The target is a bacterial DUF3224 domain-containing protein.

Target sequence: MGKSEATGTFEVRLTPAESGDGPIGTLSIDKTFQGDLQGTSVGQMLAFRTPVEGSAGYVAMERVTGTLAGRHGSFTLQHNGLMDRGAPSLAVVVVPDSGTDGLSGLTGTMEIIVSPGRHDYCFHYGLPA

Starting binder sequence: MRERERRAREALEALREFRELVEELARERGWSARRVKEMLDWGIALVMEGGVDIDALKEALERVARQ

Predicted starting complex, target first:
């Protein structure tokens, strides 16, 4: 029925996970969301650093459980991040049909806005009526 | 465009400082090459997910190093 915007903050903990001696790093993600989206997430990240300083990439999946617009459920966010000699680009999208319960049919994209000591999000989402 | 260049420069500075601190701690603590790689992967992931905040990166690294 309509498109909406949810804003707030999150705390994130990234933890190196045990991995082999290969070049791709594995990390665990844990987040707590505050504000218009209230909940927690657990996820995993794969990261790769190149020999060029500031050129790297990551992909991640995180499963969020929480409440959005008075509706409780879960959904999955997919991250695709790149850094090109320090210049970042990041896409965070809701995996199609990953919403459950009150969040069934959820679509959207999330922007992460960074300032010192603070992680803000702006979640542009759609929910069926 | 100038904001994108400025932020890229800040990220590069933060990553360089983080790497130098990881290397210093590795010498002090006798970290393996594997541990150093894990810390460097962790640092870039923190910058990419959370943006540039070198003071927070240093505090997080020092906390992990005490474990």
């Amino acid at each position: 029925m309509g498109k909406s915007e949810a804003t707030g903050t999150f705390e994130v903990r990234l933890t190196p996970a045990e991995s082999g001696d290969g070049p791709i790093g594995t990390l665990s993600i844990d987040k707590t969301f505050q504000g218009d989206l209230q909940g927690t997430s657990v996820g995993q990240m794969l990261a790769f650093r190149t020999p060029v300083e500031g050129s790297a990439g990551y992909v991640a999946m995180e499963r969020v459980t929480g409440t959005l617009a008075g509706r409780h459920g879960s959904f999955t966010l997919q991250h695709n991040g790149l850094m090109d000699r320090g210049a970042p680009s990041l896409a965070v999208v809701v995996v199609p049909d990953s919403g459950t319960d009150g969040l069934s049919g959820l679509t959207g994209t999330m922007e992460i806005i960074v300032s010192p000591g603070r992680h803000d999000y702006c979640f542009h989402y759609g929910l069926p009526a | 465009m100038r904001e994108r260049e400025r932020r890229a420069r800040e990220a590069l500075e933060a990553l360089r400082e983080f790497r130098e601190l990881v290397e210093e701690l590795a010498r002090e603590r006798g970290w393996s090459a594997r541990r150093v790689k894990e810390m460097l992967d962790w640092g870039i992931a923190l910058v990419m997910e959370g943006g540039v905040d070198i003071d927070a990166l240093k505090e997080a690294l020092e906390r992990v190093a005490r474990q």

All structures and binding effects described here are computed predictions, and none has been measured.

## Candidate 1: positions 40 and 45

The starting binder, the first baseline, receives L to E at position 40 and A to I at position 45. In helix 2, its L40 rests against target R49, and its A45 against target L27 and M45. This candidate's affinity probably sinks below the baseline's. No reliable bound arrangement emerges, so crowding by the larger isoleucine is only a conjecture.

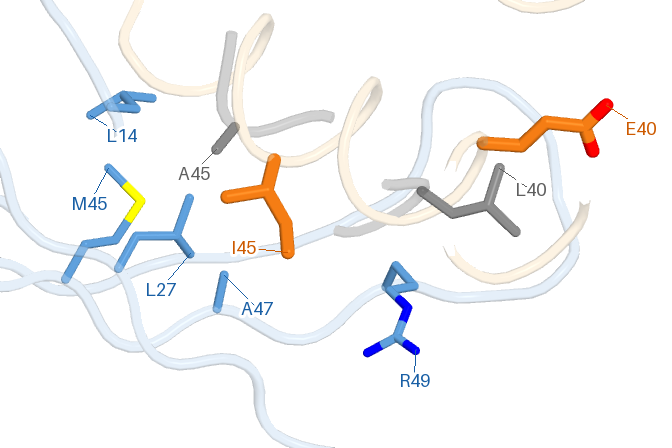
L to E at position 40 and A to I at position 45 (old side chains gray, new orange), with target L27, M45 and R49 (blue). The close-ups each come from a single predicted structure, whose polar contacts are dashed; some don't hold up in repeat predictions, and the text doesn't count them.

## Candidate 2: positions 41 and 53

D to Y at position 41 removes helix 2's salt bridge to target R49. D to S at position 53 replaces a loop residue that touches target P116 and hydrogen-bonds to the G117 backbone. Swapped into the baseline, the pair is predicted to impair binding. The complex cannot be modelled confidently, but losing the charge pair is a plausible cost.

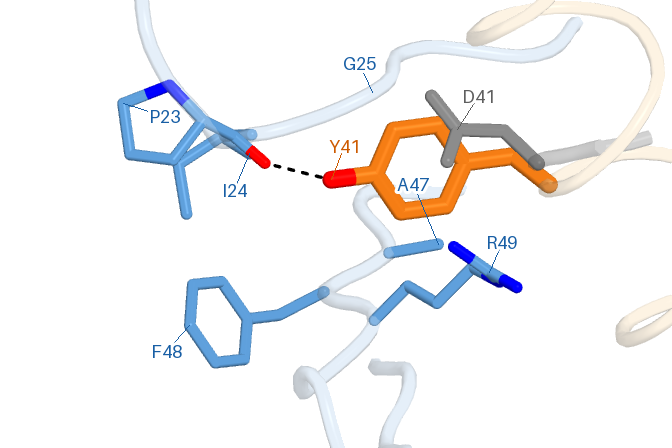
D to Y at position 41, with target P23, A47 and R49.

## Candidate 3: positions 37 and 40

K to F at position 37 and L to Q at position 40 alter helix 2 residues touching target P23 and R49, respectively. The substitutions reduce predicted affinity. Q40 still meets the target arginine, while F37 merely grazes it and leaves the proline, suggesting poorer packing.

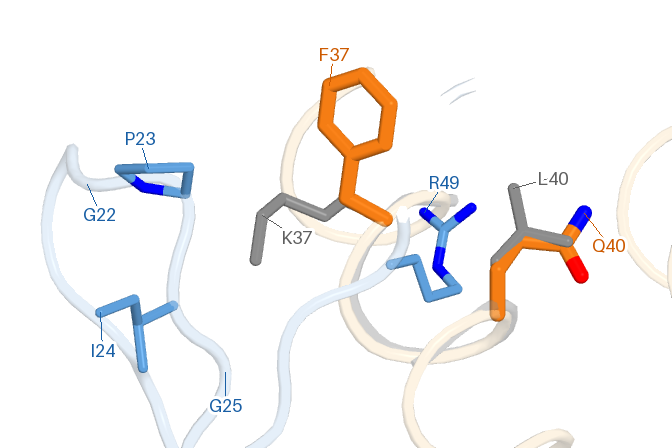
K to F at position 37 and L to Q at position 40, with target P23 and R49.

## Candidate 4: position 37

K to R at position 37 changes the neighbour of target P23 alone. Following this substitution, the target is expected to be bound about as well as by the baseline. R37 brushes target residues 20 to 22 and R49, and one long, basic side chain apparently serves like the other. Lysine is retained.

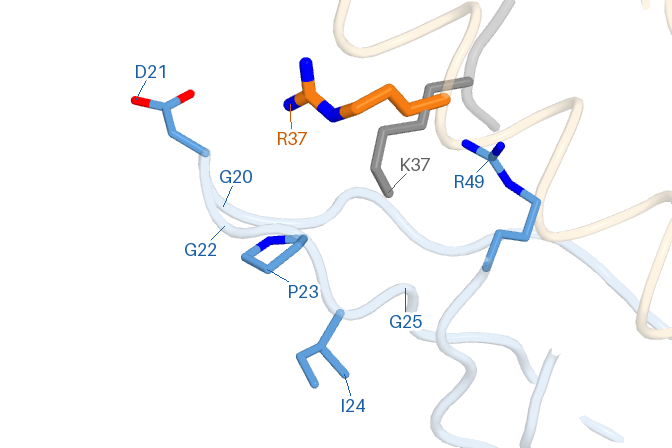
K to R at position 37, with target G20, D21, G22, P23 and R49.

## Candidate 5: position 12

L to D at position 12 replaces a helix 1 residue lying against target E53, R85 and G86. Affinity probably stays level with the baseline, which remains unchanged. D12 only skims target E53 and G54, so the leucine's packing may contribute little.

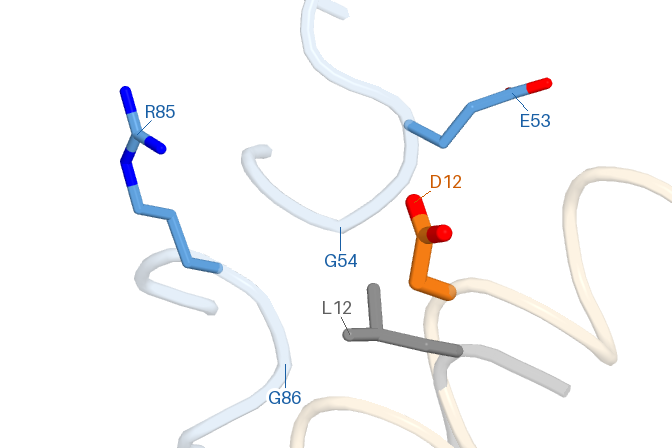
L to D at position 12, with target E53, G54, R85 and G86.

## Candidate 6: position 11

A to N at position 11 enlarges a helix 1 residue that scarcely reaches target M83 and G86. Introduced into the baseline, the change boosts predicted binding. N11 fits against both and hydrogen-bonds to the G86 backbone, so its amide probably helps anchor this target loop. This candidate becomes the baseline.

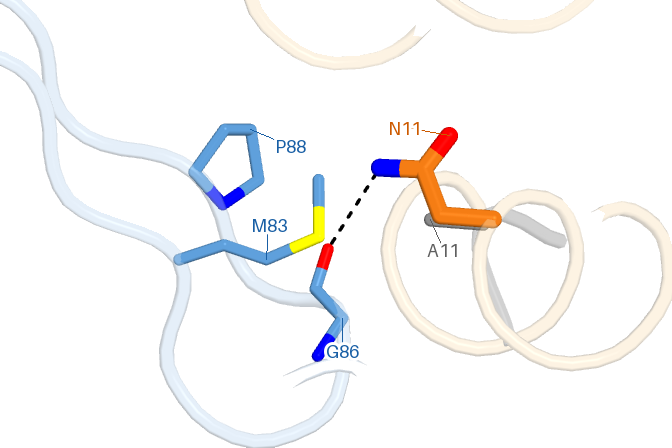
A to N at position 11, with target M83, G86 and P88.

## Candidate 7: positions 16 and 48

R to M at position 16 accompanies M to F at position 48. In helix 1, R16 grazes target E53; in helix 2, M48 covers target A56, G57, Y58, L82 and M83. The substitutions enhance modelled affinity and are both carried forward. M16 settles against target E53, and F48 covers the same patch as before plus target G81. A flat ring may suit this glycine-containing, largely nonpolar surface, although either substitution could explain the gain.

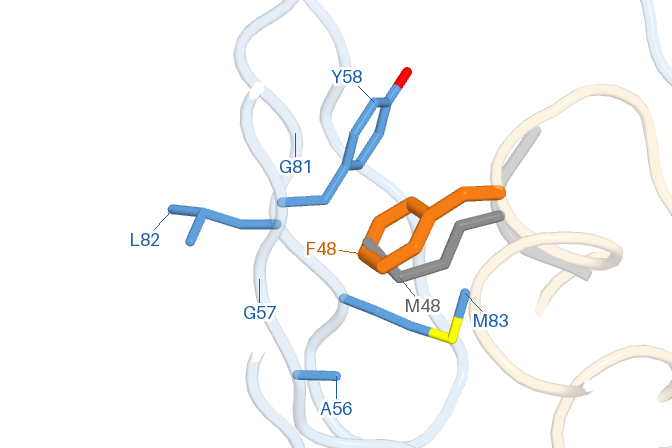
M to F at position 48, with target A56, Y58, G81 and M83.

## Candidate 8: positions 39 and 48

M to F at position 39 changes a helix 2 residue in faint contact with target P16, while F to M at position 48 removes the ring beside target Y58. With both in place, the target is predicted to be bound worse than by the baseline. F39 finds no stable partner. M48 keeps the ring's contacts, but binder I44 and V47 lose target M83, hinting that phenylalanine supports the surrounding packing.

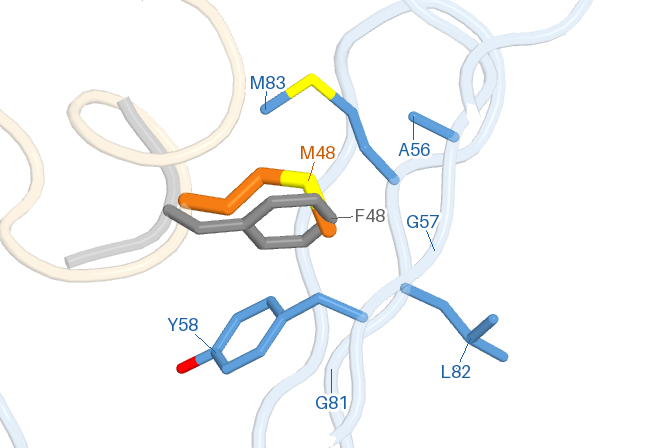
F to M at position 48, with target A56, Y58, G81 and M83.

## Candidate 9: position 49

E to H at position 49 replaces a helix 2 glutamate that touches target L14 and M45, forms a salt bridge with K31, and hydrogen-bonds to Y58 and H79. Affinity probably remains near the baseline's, and glutamate stays. H49 lies against target L14 and Y58, with a backbone hydrogen bond to target H119. The glutamate's polar bonds may only just repay the cost of shedding water.

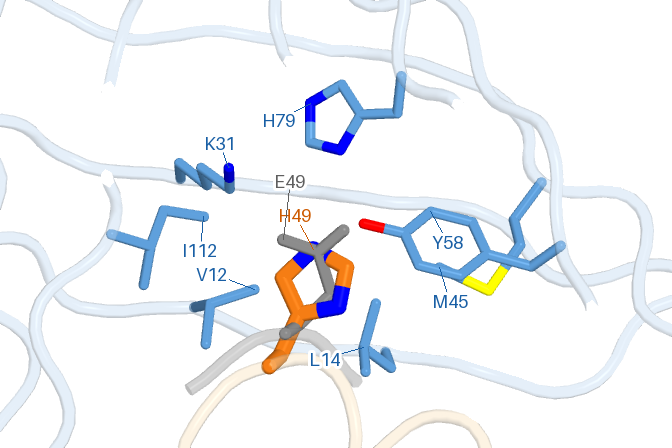
E to H at position 49, with target L14, K31, Y58 and H79.

## Candidate 10: positions 38 and 41

In helix 2, E to R at position 38 replaces a residue skimming target P16, and D to N at position 41 neutralizes the partner of target R49. Placed in the baseline, the pair severely impairs computed binding. R38 gains packing against the proline, but N41 only brushes target G25 and R49. Since asparagine resembles aspartate in size, the missing charge is a likely cause.

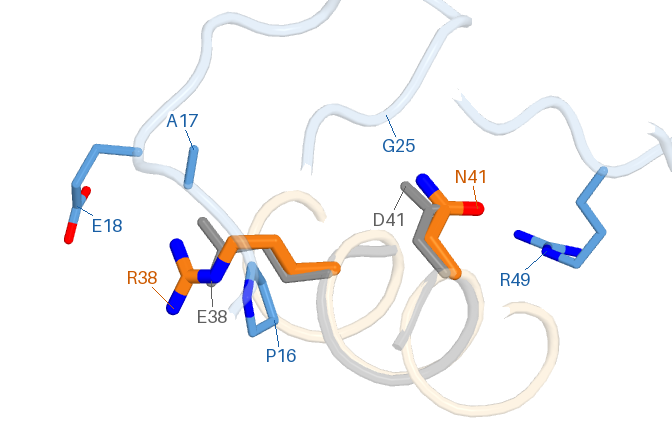
E to R at position 38 and D to N at position 41, with target P16, G25 and R49.

## Candidate 11: positions 15 and 53

L to K at position 15 joins D to E at position 53. In helix 1, L15 lightly touches target E53, G54 and M83, while binder D53 now just reaches target G117. The substitutions greatly reduce predicted affinity. Binder K15 meets target G54, and binder E53 meets target P116. These contacts do not explain so large a loss, although binder I44 also leaves target M83.

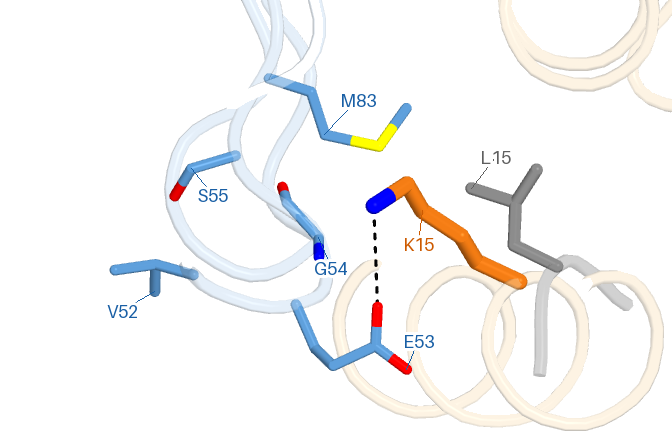
L to K at position 15, with target E53, G54 and M83.

## Candidate 12: positions 42 and 45

W to H at position 42 and A to G at position 45 shrink two helix 2 residues. W42 contacts target L14, P16 and L27 and hydrogen-bonds to the L14 backbone; A45 contacts target L27 and M45. Following these substitutions, the target is expected to be bound far better than by the baseline, and both are adopted. H42 preserves the tryptophan's interactions, while G45 hardly touches the target. Binder F48, E49 and V52 gain target L90, V12 and V114, respectively, though E49 loses other contacts. Together, the smaller residues may let the helix seat more favorably.

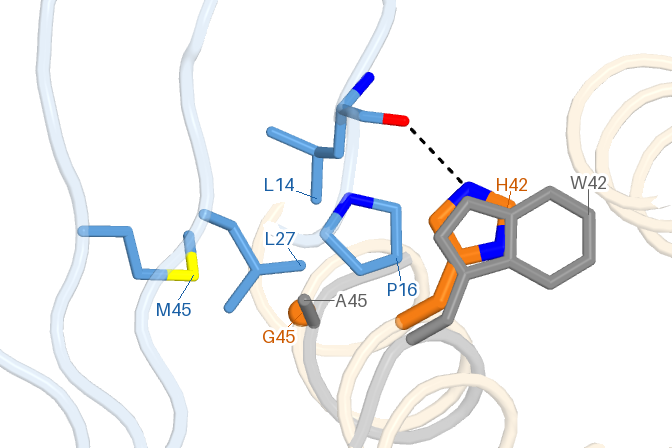
W to H at position 42 and A to G at position 45, with target L14, P16, L27 and M45.

## Candidate 13: positions 11 and 37

N to A at position 11 removes the amide beside target M83 and G86, and K to R at position 37 alters the contact with target P23. Affinity probably falls far below the baseline's. R37 hydrogen-bonds to the target G22 backbone, while A11 retains only packing against target G86. Because the arginine was neutral earlier, losing the asparagine is the likelier cause.

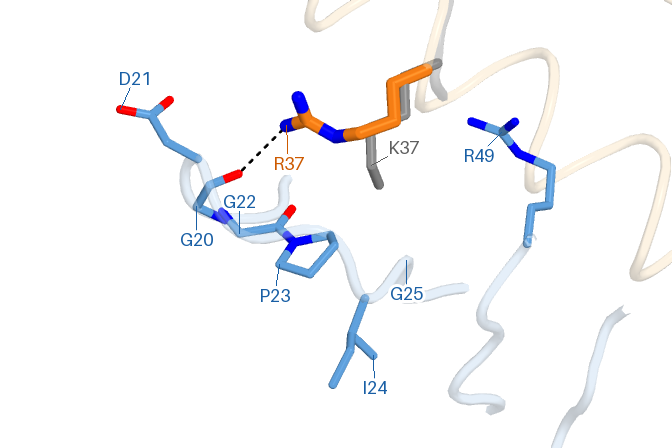
K to R at position 37, with target G22, P23 and R49.

## Candidate 14: positions 38 and 48

E to A at position 38 removes a hydrogen bond to the target S19 backbone, and F to W at position 48 enlarges the ring on the target's Y58 patch. Swapped into the baseline, they sharply weaken modelled binding. A38 touches target P16 and E18, while W48 keeps the patch but loses target L90. Excess bulk or the missing hydrogen bond could be responsible.

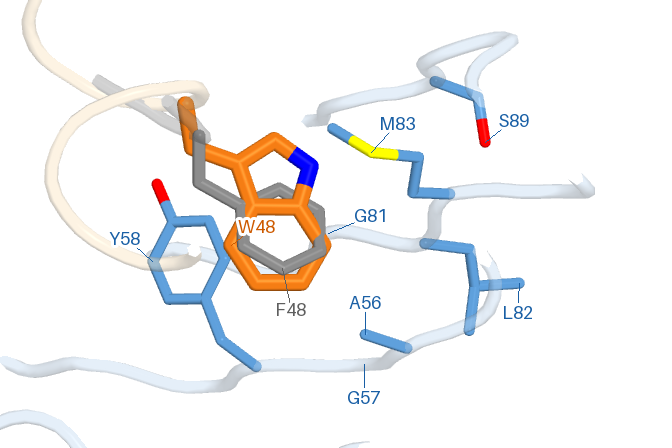
F to W at position 48, with target Y58, G81, M83 and S89.

## Candidate 15: positions 4 and 40

R to K at position 4 replaces a helix 1 residue that touches target A87 and hydrogen-bonds to the P88 backbone. L to R at position 40 changes a neighbour of target R49. The substitutions are predicted to reduce affinity greatly. K4 holds no steady contact, and R40 forms a salt bridge with target E53 but lies against target R49. Both lost anchoring and charge repulsion may contribute.

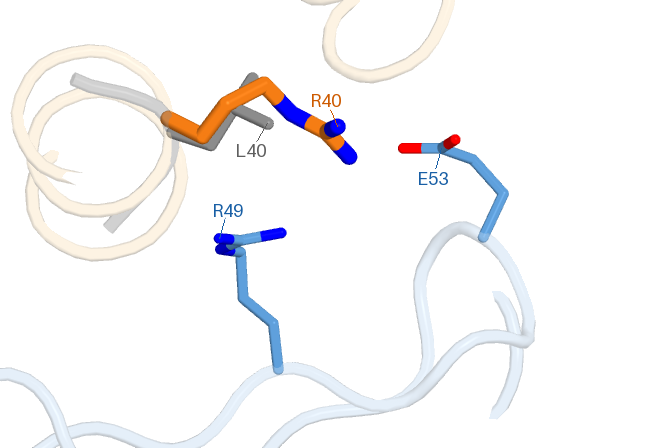
L to R at position 40, with target R49 and E53.

## Candidate 16: positions 41 and 45

D to M at position 41 removes the salt bridge to target R49, and G to S at position 45 adds a side chain where glycine grazes target L14 and M45. Afterwards, the target is predicted to be bound far worse than by the baseline. M41 touches target A47, F48 and R49, and S45 touches target M45. The added packing probably cannot replace the charge pair, and serine may crowd the helix.

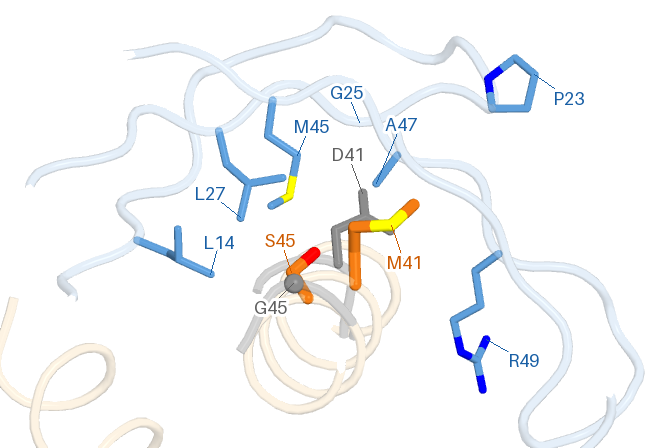
D to M at position 41 and G to S at position 45, with target M45, A47 and R49.

## Candidate 17: positions 39 and 52

M to F at position 39 replaces a faint contact with target P16, and V to Y at position 52 enlarges a loop residue resting on target V114. Affinity probably drops far below the baseline's. F39 again lacks a stable partner, and Y52 only skims target V114 and P116. Tyrosine may fit poorly, although F39 also appears in an earlier loss.

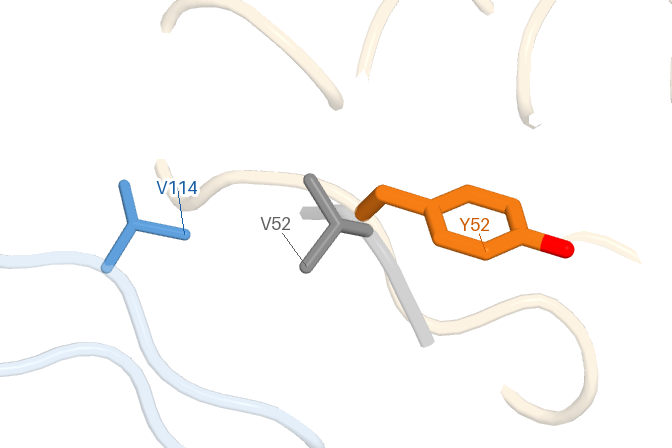
V to Y at position 52, with target V114.

## What the predictions favor

Candidate 12 is the best design overall and is predicted to bind far better than the starting binder. It carries N11, M16, H42, G45 and F48.

Final binder sequence: MRERERRARENLEALMEFRELVEELARERGWSARRVKEMLDHGIGLVFEGGVDIDALKEALERVARQ

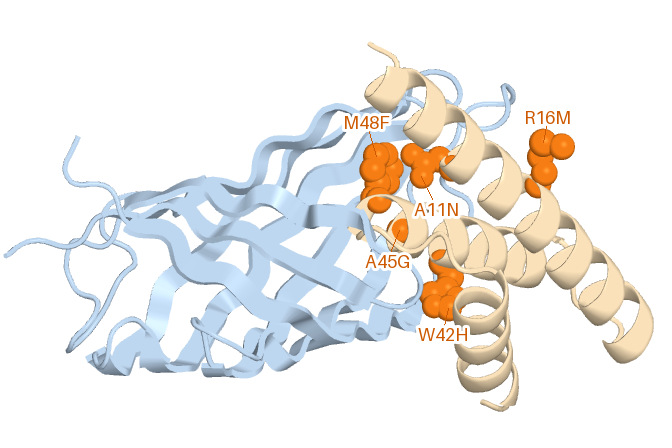
The final complex, with the target pale blue, the binder pale orange and side chains that differ from the start as orange spheres.

Helix 2 carries much of the modelled interface. The predictions favor an acidic D41 and a nonpolar L40 beside target R49, phenylalanine at position 48 against target Y58 and M83, and the compact pair H42 and G45 near target L14. In helix 1, they favor an amide at position 11 to bond with the target G86 backbone, the only gain traced to a single substitution. Support for binder R4, L15, M16, E38 and V52 comes only from paired changes, while binder positions 12, 37 and 49 each tolerate an alternative.

The predictions disfavor removing the charge at position 41, placing polar or charged residues at position 40, and adding bulk at positions 39, 45 and 52 or beyond phenylalanine at position 48. Each of these cautions is inferred from substitutions made in pairs.